# Substitutions in a minibinder against an alanine racemase domain protein

The target was the alanine racemase N-terminal domain-containing protein from Eubacteriales.

Target sequence: MIGHLQRNKVKYIIDKVALIHSVDSIRLAETIEKEAAKHNITANILIEVNVAKEESKFGLMPEELDELIDKIKDFNHIQVKGLMTIAPFVENPETNREIFRSLRKLSVDISNKNVDNVNVSILSMGMTNDYTVAVEEGATMVRVGTGIFGARNYAQV

Starting binder sequence: MASKALKKFLKKLQPVVDKVLKALKEYAKEEGLDEAWEVLRVRVNDPDDGDPLVPVRFVFFVYV

Structure prediction before any mutation:
């Protein structure tokens, strides 16, 4: 699940998806925990970080990441598998290199916390026009397509 | 951090990715589908910095 996930939709997808990419708030994480517990399952998530600090975009501000991890560490039905970011569309892919590098640095910082249900193995970053730069900076999952840049998300039209 | 070998490999990979995306676009339009696929999983060895092989998962999205 890569697009923005509303809290009231979690119950419909919680037992059907292998990975949720779009966890961007404590409230959403709490809803996921509750619904996963009802099904006696563990939800695998990526935390979506707004590294570019674009005001109208989804994603947790980088400064909020420690607080979210501190809340999630006590959850029994969530595994954090890594981080995700959606960089802006740019004509020159090199423009996004620092965004990708910053997400990698955040992933190292989280790994150093040694939290049991936080195992950063996935770095989901890079899209059709910039994935080669993202892979160079450590991406392990790239998203190639025509419509993932928010056109399907509710947020930023 | 990216080695010369990795950069060379990625340049060669780009046309393959473009062909896969083009084929998936044509398929989705013919079938009337909005779909997401993991079509490629590429293991990338970076011999210049000695790191282990890093798999990269390509997830393709086609929205019509």
């Amino acid at each position: 699940m890569i697009g923005h996930l509303q809290r009231n939709k979690v119950k419909y997808i919680i037992d059907k998806v292998a990975l949720i990419h779009s966890v961007d708030s404590i409230r959403l994480a709490e809803t996921i925990e509750k619904e996963a517990a009802k099904h006696n399952i563990t939800a695998n998530i990526l935390i979506e970080v707004n590294v570019a600090k674009e005001e109208s975009k989804f994603g947790l501000m980088p400064e909020e990441l420690d607080e979210l991890i501190d809340k999630i560490k006590d959850f029994n039905h969530i595994q954090v598998k890594g981080l995700m970011t959606i960089a802006p569309f740019v004509e020159n892919p090199e423009t996004n290199r620092e965004i990708f590098r910053s997400l990698r640095k955040l992933s190292v910082d989280i790994s150093n916390k040694n939290v049991d249900n936080v195992n950063v193995s996935i770095l989901s970053m890079g899209m059709t026009n910039d994935y080669t730069v993202a892979v160079e900076e450590g991406a392990t999952m790239v998203r190639v397509g025509t419509g993932i840049f928010g056109a399907r998300n509710y947020a930023q039209v | 951090m990216a080695s010369k070998a990795l950069k060379k490999f990625l340049k060669k990979l780009q046309p393959v990715v473009d062909k896969v995306l083009k084929a998936l676009k044509e398929y989705a339009k013919e079938e009337g589908l909005d779909e997401a696929w993991e079509v490629l999983r590429v293991r990338v060895n970076d011999p210049d910095d000695g790191d282990p092989l890093v798999p990269v998962r390509f997830v393709f999205f086609v929205y019509v």

All structures and binding effects here were computed, not measured.

## V17Y and F58Y

The first variant put tyrosines at two binder positions. In the helix, V17 had rested against target Y131 and V144, while F58, in the second strand, had touched both of those and target V142. Predicted association was disfavored relative to the starting design, which remained the reference. The variant could not be placed reliably. This hydrophobic patch may have had little room for extra bulk or hydroxyl groups.

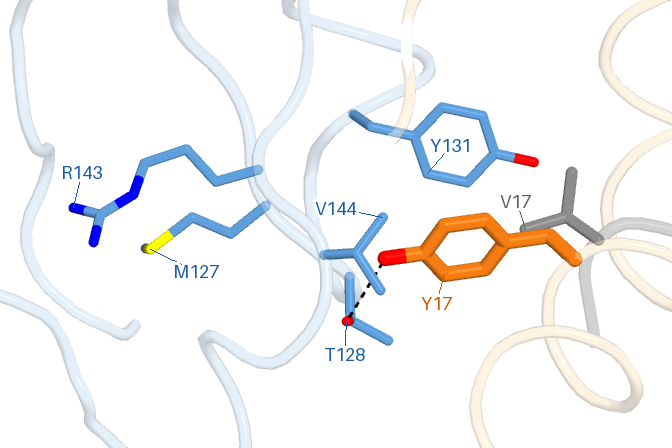
V17Y near target Y131 and V144, with the old side chain in gray, the new one in orange and target residues in blue. Throughout, dashed lines are the polar contacts of just the one model drawn; some don't hold up in repeat predictions, and the text doesn't count them.

## L10Y

Binder L10 sat in the helix, against target T132, V135 and E136. With tyrosine in its place, predicted affinity fell. No dependable pose emerged, but this substitution came alone, suggesting that a rigid aromatic ring suited the target helix less well than leucine did.

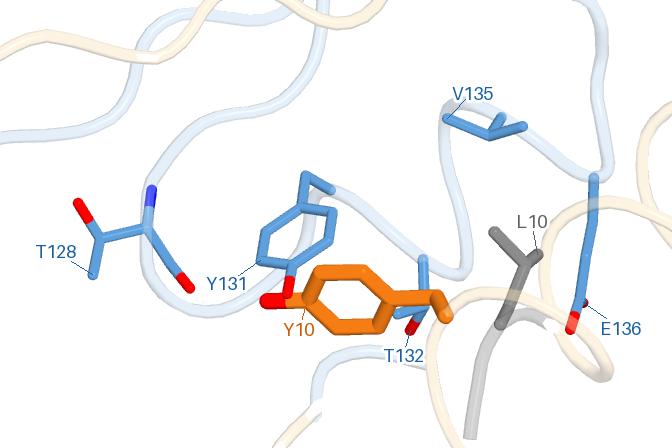
L10Y laid onto the reference pose, near target T132, V135 and E136.

## L21I and R57H

The binder's helical L21 had touched target V144 and G145. Its second-strand R57 had lain against target M141 and shared backbone hydrogen bonds with T140 and V142. In the predictions, L21I with R57H appeared to compromise binding. The pose was uncertain, so contacts could not explain the loss. Isoleucine branches close to the backbone and may have suited the helix poorly, though histidine could also have been responsible.

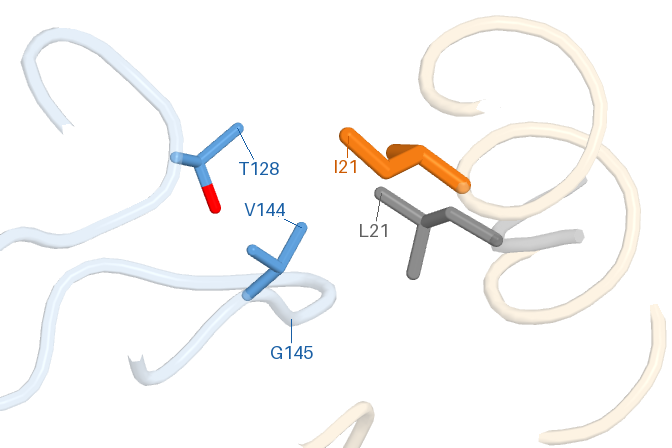
L21I near target V144 and G145.

## R57Y and F60M

Both substitutions lay in the binder's second strand, where R57 had touched target M141 and F60 had touched target V144. Together they strengthened predicted binding, and this variant became the reference.

Y57 kept the M141 contact and the backbone bonds to target T140 and V142, and M60 still met V144. Elsewhere, binder F61 lost target R143, and binder Y63 lost target R152. The contacts did not explain the gain. Tyrosine's preference for strands or methionine's flexibility may have helped the existing pairing settle.

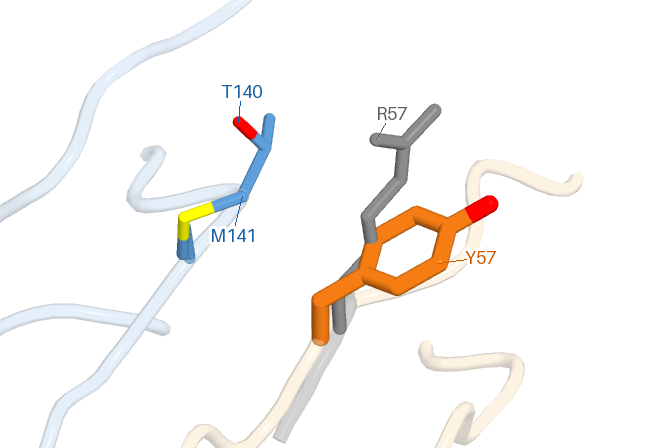
R57Y beside target T140 and M141.

## P55T and Y63Q

Toward opposite ends of that strand, binder P55 had grazed target T140, and binder Y63 had brushed target G147 and A151. The variant with threonine and glutamine there was predicted to bind far worse, and it had no trustworthy pose. Light contacts need not mean dispensable residues: proline may have shaped the strand's entrance, or tyrosine may have sheltered its far end.

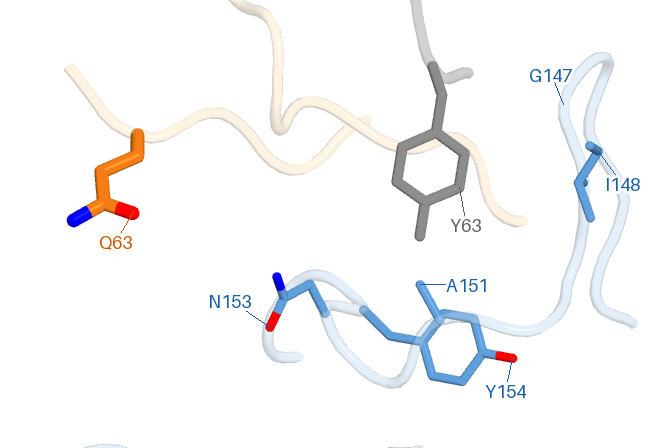
Y63Q laid onto the reference pose, near target G147 and A151.

## L21R and E35N

Binder L21 had leaned on target V144 and G145, while E35, in the binder's first strand, had no lasting target contact. With L21R and E35N, predicted association was strongly disfavored relative to the reference. No reliable complex was modelled. Bringing a charge to a nonpolar contact was a plausible cost, although the two substitutions were not separated.

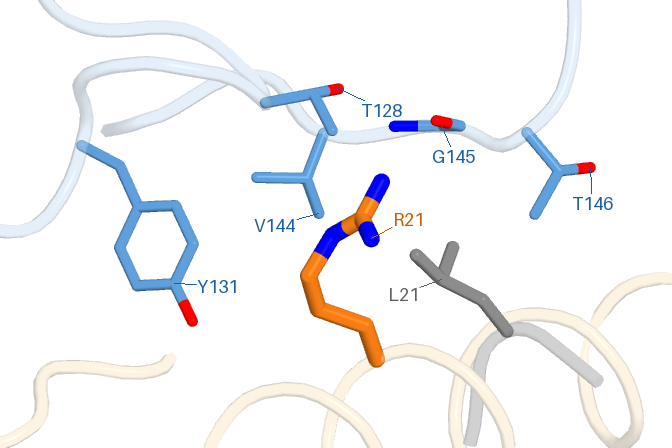
L21R laid onto the reference pose, near target V144 and G145.

## V59L and F61N

In the binder's second strand, V59 had touched target M141 and made backbone bonds to V142 and V144. Binder F61 had touched target F149 and made backbone bonds to V144 and T146. With leucine and asparagine installed, predicted affinity rose, and both were carried into the new reference.

The backbone bonds survived. L59 reached target R143 as well as M141, and N61 lay against target I148. Leucine's longer reach may have improved the fit, or position 61 may have suited a smaller, polar side chain.

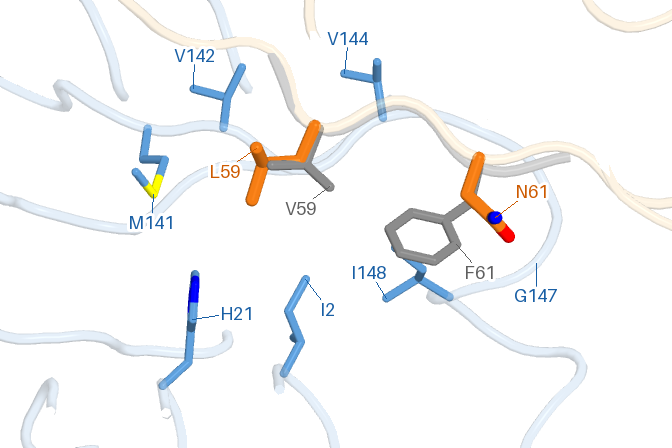
V59L and F61N near target M141, V142, V144 and I148.

## Q14E and P52K

Binder Q14, in the helix, had only skimmed target Y131 and T132, and P52, in a binder loop, had no steady partner on the target. Q14E with P52K appeared to boost computed binding, and the variant became the reference.

E14 settled against T132, while K52 made no persistent contact. Binder P47 gained target G138, though binder V56 lost target V142 and binder F58 lost target V144. Removing a proline may have let the loop approach differently, but the contacts singled out neither substitution.

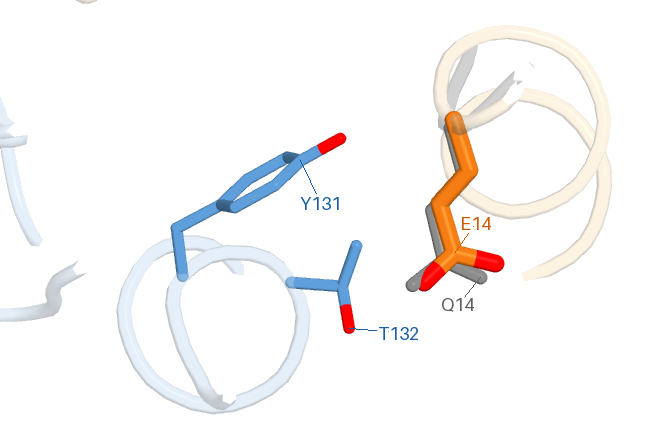
Q14E beside target Y131 and T132.

## P47N and F58Y

The binder's loop residue P47 had touched target G138, and its strand residue F58 had rested on target Y131 and V142. Changing them to asparagine and tyrosine weakened predicted binding. The binder adopted a different pose, in which neither new residue held a steady contact. As in the first variant, a hydroxyl at position 58 may have been unwelcome, though F58Y had a companion both times.

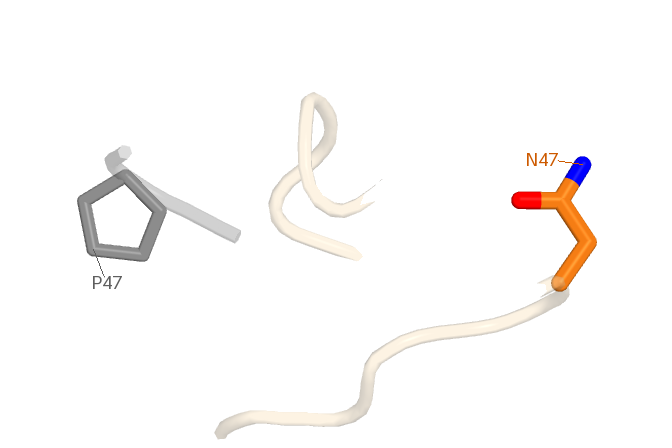
P47N with the old binder laid onto the new pose, and no target residue close enough to draw.

## K7N and L10Y

Along the binder's helix, K7 had touched target E136, and L10 had touched target T132 and V135. This variant, with asparagine and tyrosine, was predicted to bind far worse. N7 still met E136, but Y10 kept only V135. Binder P47 also lost target G138, while binder V56 regained target V142. The missing T132 contact supported the idea that tyrosine fitted poorly at position 10.

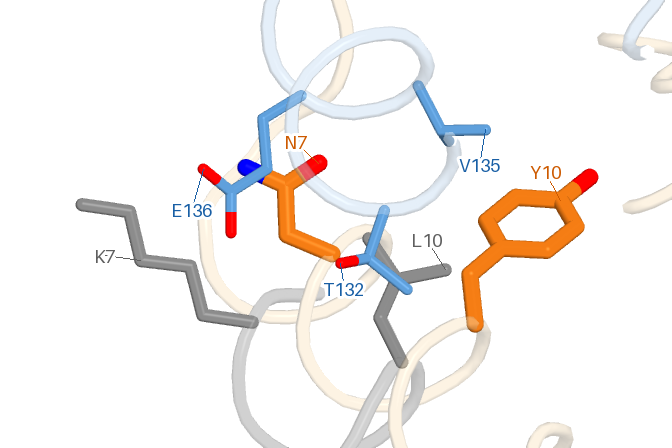
K7N and L10Y near target T132, V135 and E136.

## L10Y and L21F

Here both of these helical leucines became aromatic. Binder L10 had met target T132 and V135, and binder L21 had met target V144 and G145. Predicted association was heavily disfavored relative to the reference.

Y10 again kept only V135, and F21 traded V144 for target T146. Binder E14 gained a hydrogen bond to T132, but binder P47, V56 and M60 lost target G138, T140 and V144, respectively. The larger rings may have disturbed how the whole binder sat.

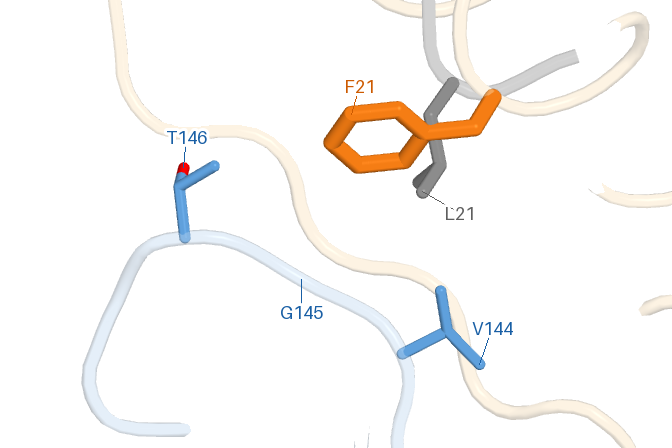
L21F near target V144, G145 and T146.

## P55L

Binder P55, early in the second strand, had made only glancing contact with target T140. When it alone became leucine, predicted affinity fell sharply.

The pose shifted, and L55 took on the contacts that Y57 had made in the reference: backbone bonds to target T140 and V142, and packing against M141. Binder V56 lost target V135 and T140, and binder P47 lost target G138. Proline has no backbone NH to donate, so it may have prevented the strand from pairing in this alternative register.

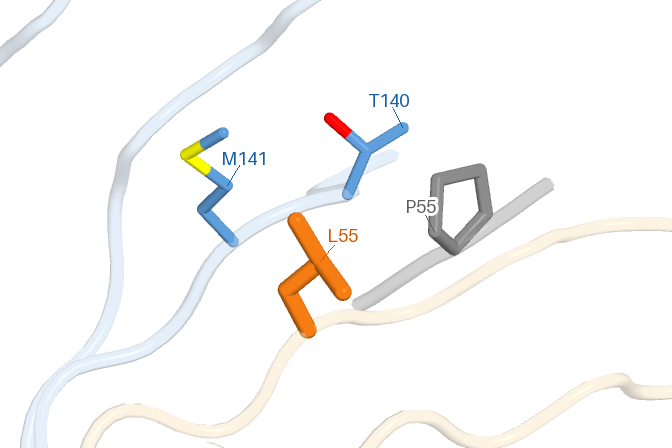
P55L near target T140 and M141, with the old binder laid onto the new pose.

## A2M and Y57F

Binder A2, in the opening loop, had touched target E136. Binder Y57 had lain on target M141 while pairing with the backbone of T140 and V142. In the predictions, A2M with Y57F appeared to compromise binding severely. Without a credible pose, the cause stayed open: methionine may have crowded the target helix, or the tyrosine hydroxyl may have mattered.

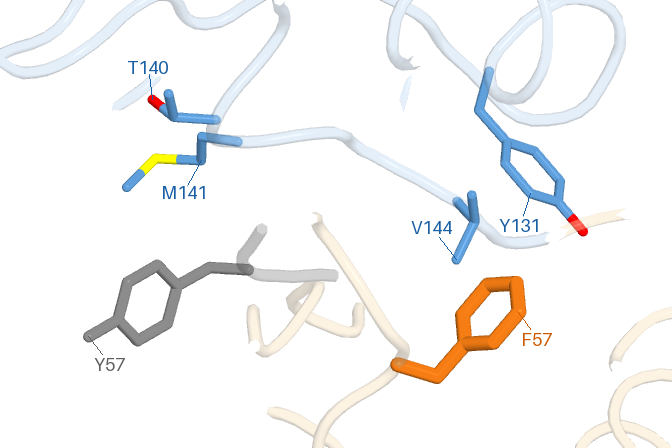
Y57F laid onto the reference pose, near target T140 and M141.

## K7N and L59Y

In the current reference, binder K7 touched target E136, and the steady contacts of binder L59 were its backbone bonds to target V142 and V144. K7N with L59Y weakened predicted binding.

N7 hydrogen-bonded to E136, and Y59 kept the backbone bonds while touching target M141. Binder M60, however, lost target V144. The ring may have displaced its neighbor, or losing lysine's charge near E136 may have outweighed the new bond.

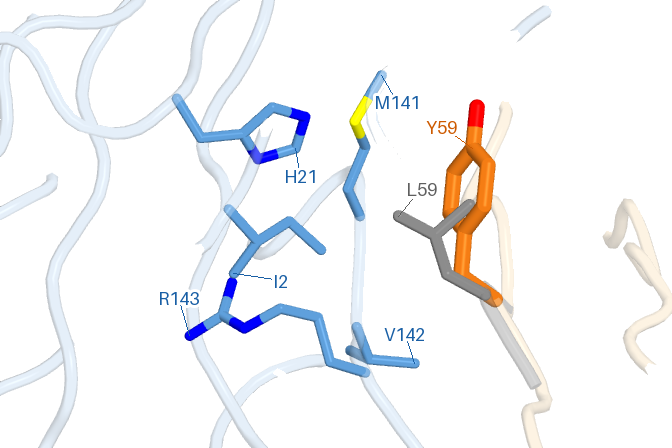
L59Y near target M141, V142 and R143.

## E14Q and L59I

Binder E14, against target T132, went back to glutamine, and binder L59, paired with target V142 and V144, became isoleucine. This variant was predicted to bind about as well, and the reference stayed. Q14 still touched T132, and I59 kept the pairing and met target M141. Unless opposing effects cancelled, neither the charge at 14 nor the exact branching at 59 mattered much.

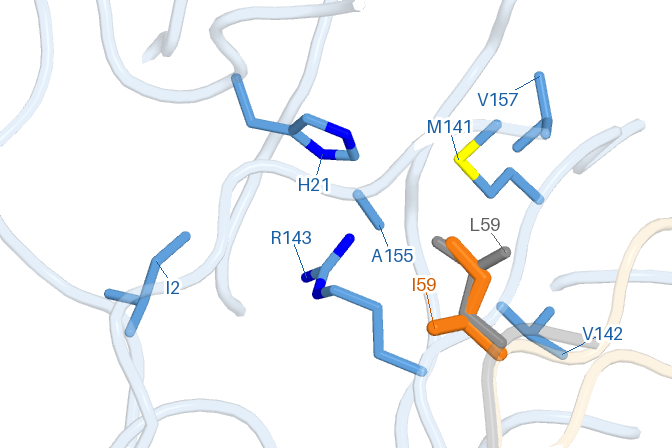
L59I near target I2, H21 and M141.

## P47K and L59T

Binder P47 had rested on target G138, and binder L59 had bonded to the backbone of target V142 and V144. With lysine and threonine there, predicted association was strongly disfavored.

K47 had no stable contact. T59 kept the pairing, touched target M141 and added a hydrogen bond to the V142 backbone. That bond may not have repaid the loss of a larger nonpolar side chain, or the lost loop contact may have dominated.

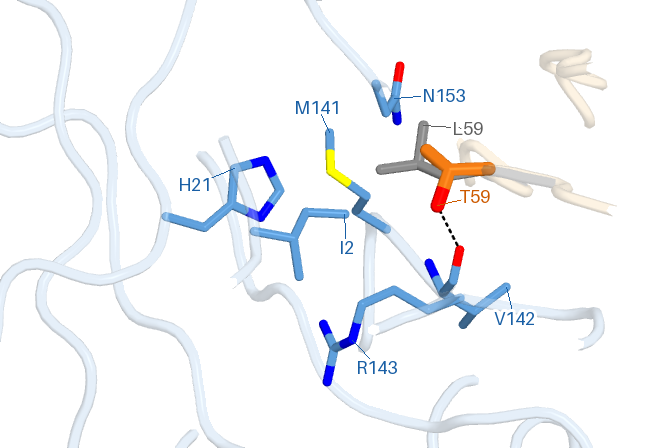
L59T near target M141 and V142.

## W37R

Binder W37, in the first strand, had lightly brushed target I148 and N153. With arginine in its place, predicted affinity rose, and this variant became the reference.

R37 hydrogen-bonded to the backbone of N153. Elsewhere, binder D46 gained a salt bridge with target R104, and binder Y63 regained target R152. A long, flexible hydrogen-bond donor probably suited this target loop better than a bulky ring.

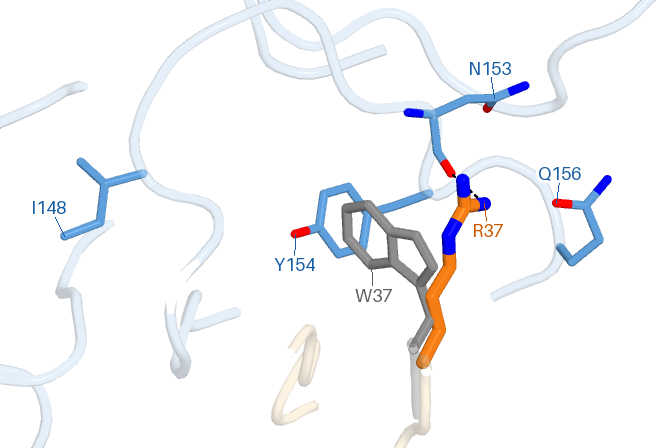
W37R near target I148, N153 and Y154.

## The design with Q14E, W37R, P52K, R57Y, V59L, F60M and F61N

That variant was the best overall, with a confidently modelled interface and far better predicted binding than the start.

Final binder sequence: MASKALKKFLKKLEPVVDKVLKALKEYAKEEGLDEAREVLRVRVNDPDDGDKLVPVYFLMNVYV

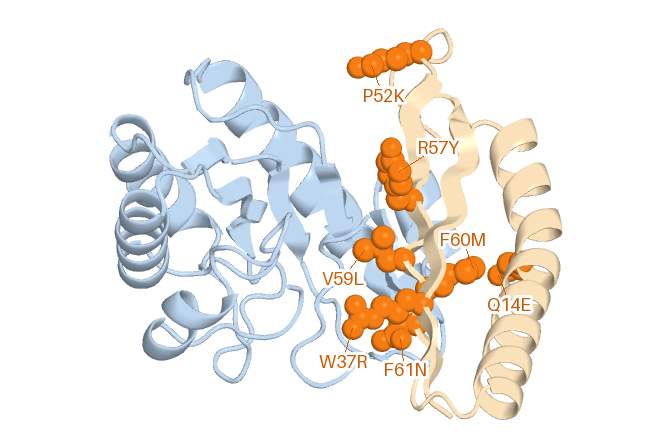
The final complex, with the target in pale blue, the binder in pale orange and side chains that differ from the start as orange spheres.

## What the predictions favored

The predictions favored a binder strand whose backbone paired with target T140, V142, V144 and T146 through positions 57, 59 and 61. The best side chains tried were tyrosine at 57, over target M141, and leucine or isoleucine at 59, with asparagine accepted at 61. Between them, binder F58 and M60 covered target Y131, V142 and V144. Proline at 55 appeared to hold the register.

On the binder's helix, they favored modest aliphatic residues: L10 against target T132 and V135, V17 against Y131, and L21 against V144 and G145. Binder A2 and K7 met target E136, and position 14 accepted glutamate or glutamine. Around the rim, binder R37 and Y63 hydrogen-bonded to target N153 and R152, binder P47 touched target G138, and the binder's acidic D46 and D48 paired with target R104.

The clearest things to avoid were tyrosine at 10 and leucine at 55, each unfavorable alone. Paired substitutions also cast doubt on replacing binder K7, L21 or P47, on tyrosine at 17, 58 or 59, and on threonine at 59. An added hydrogen bond did not rescue predicted binding in variants that gave up the favored nonpolar side chains.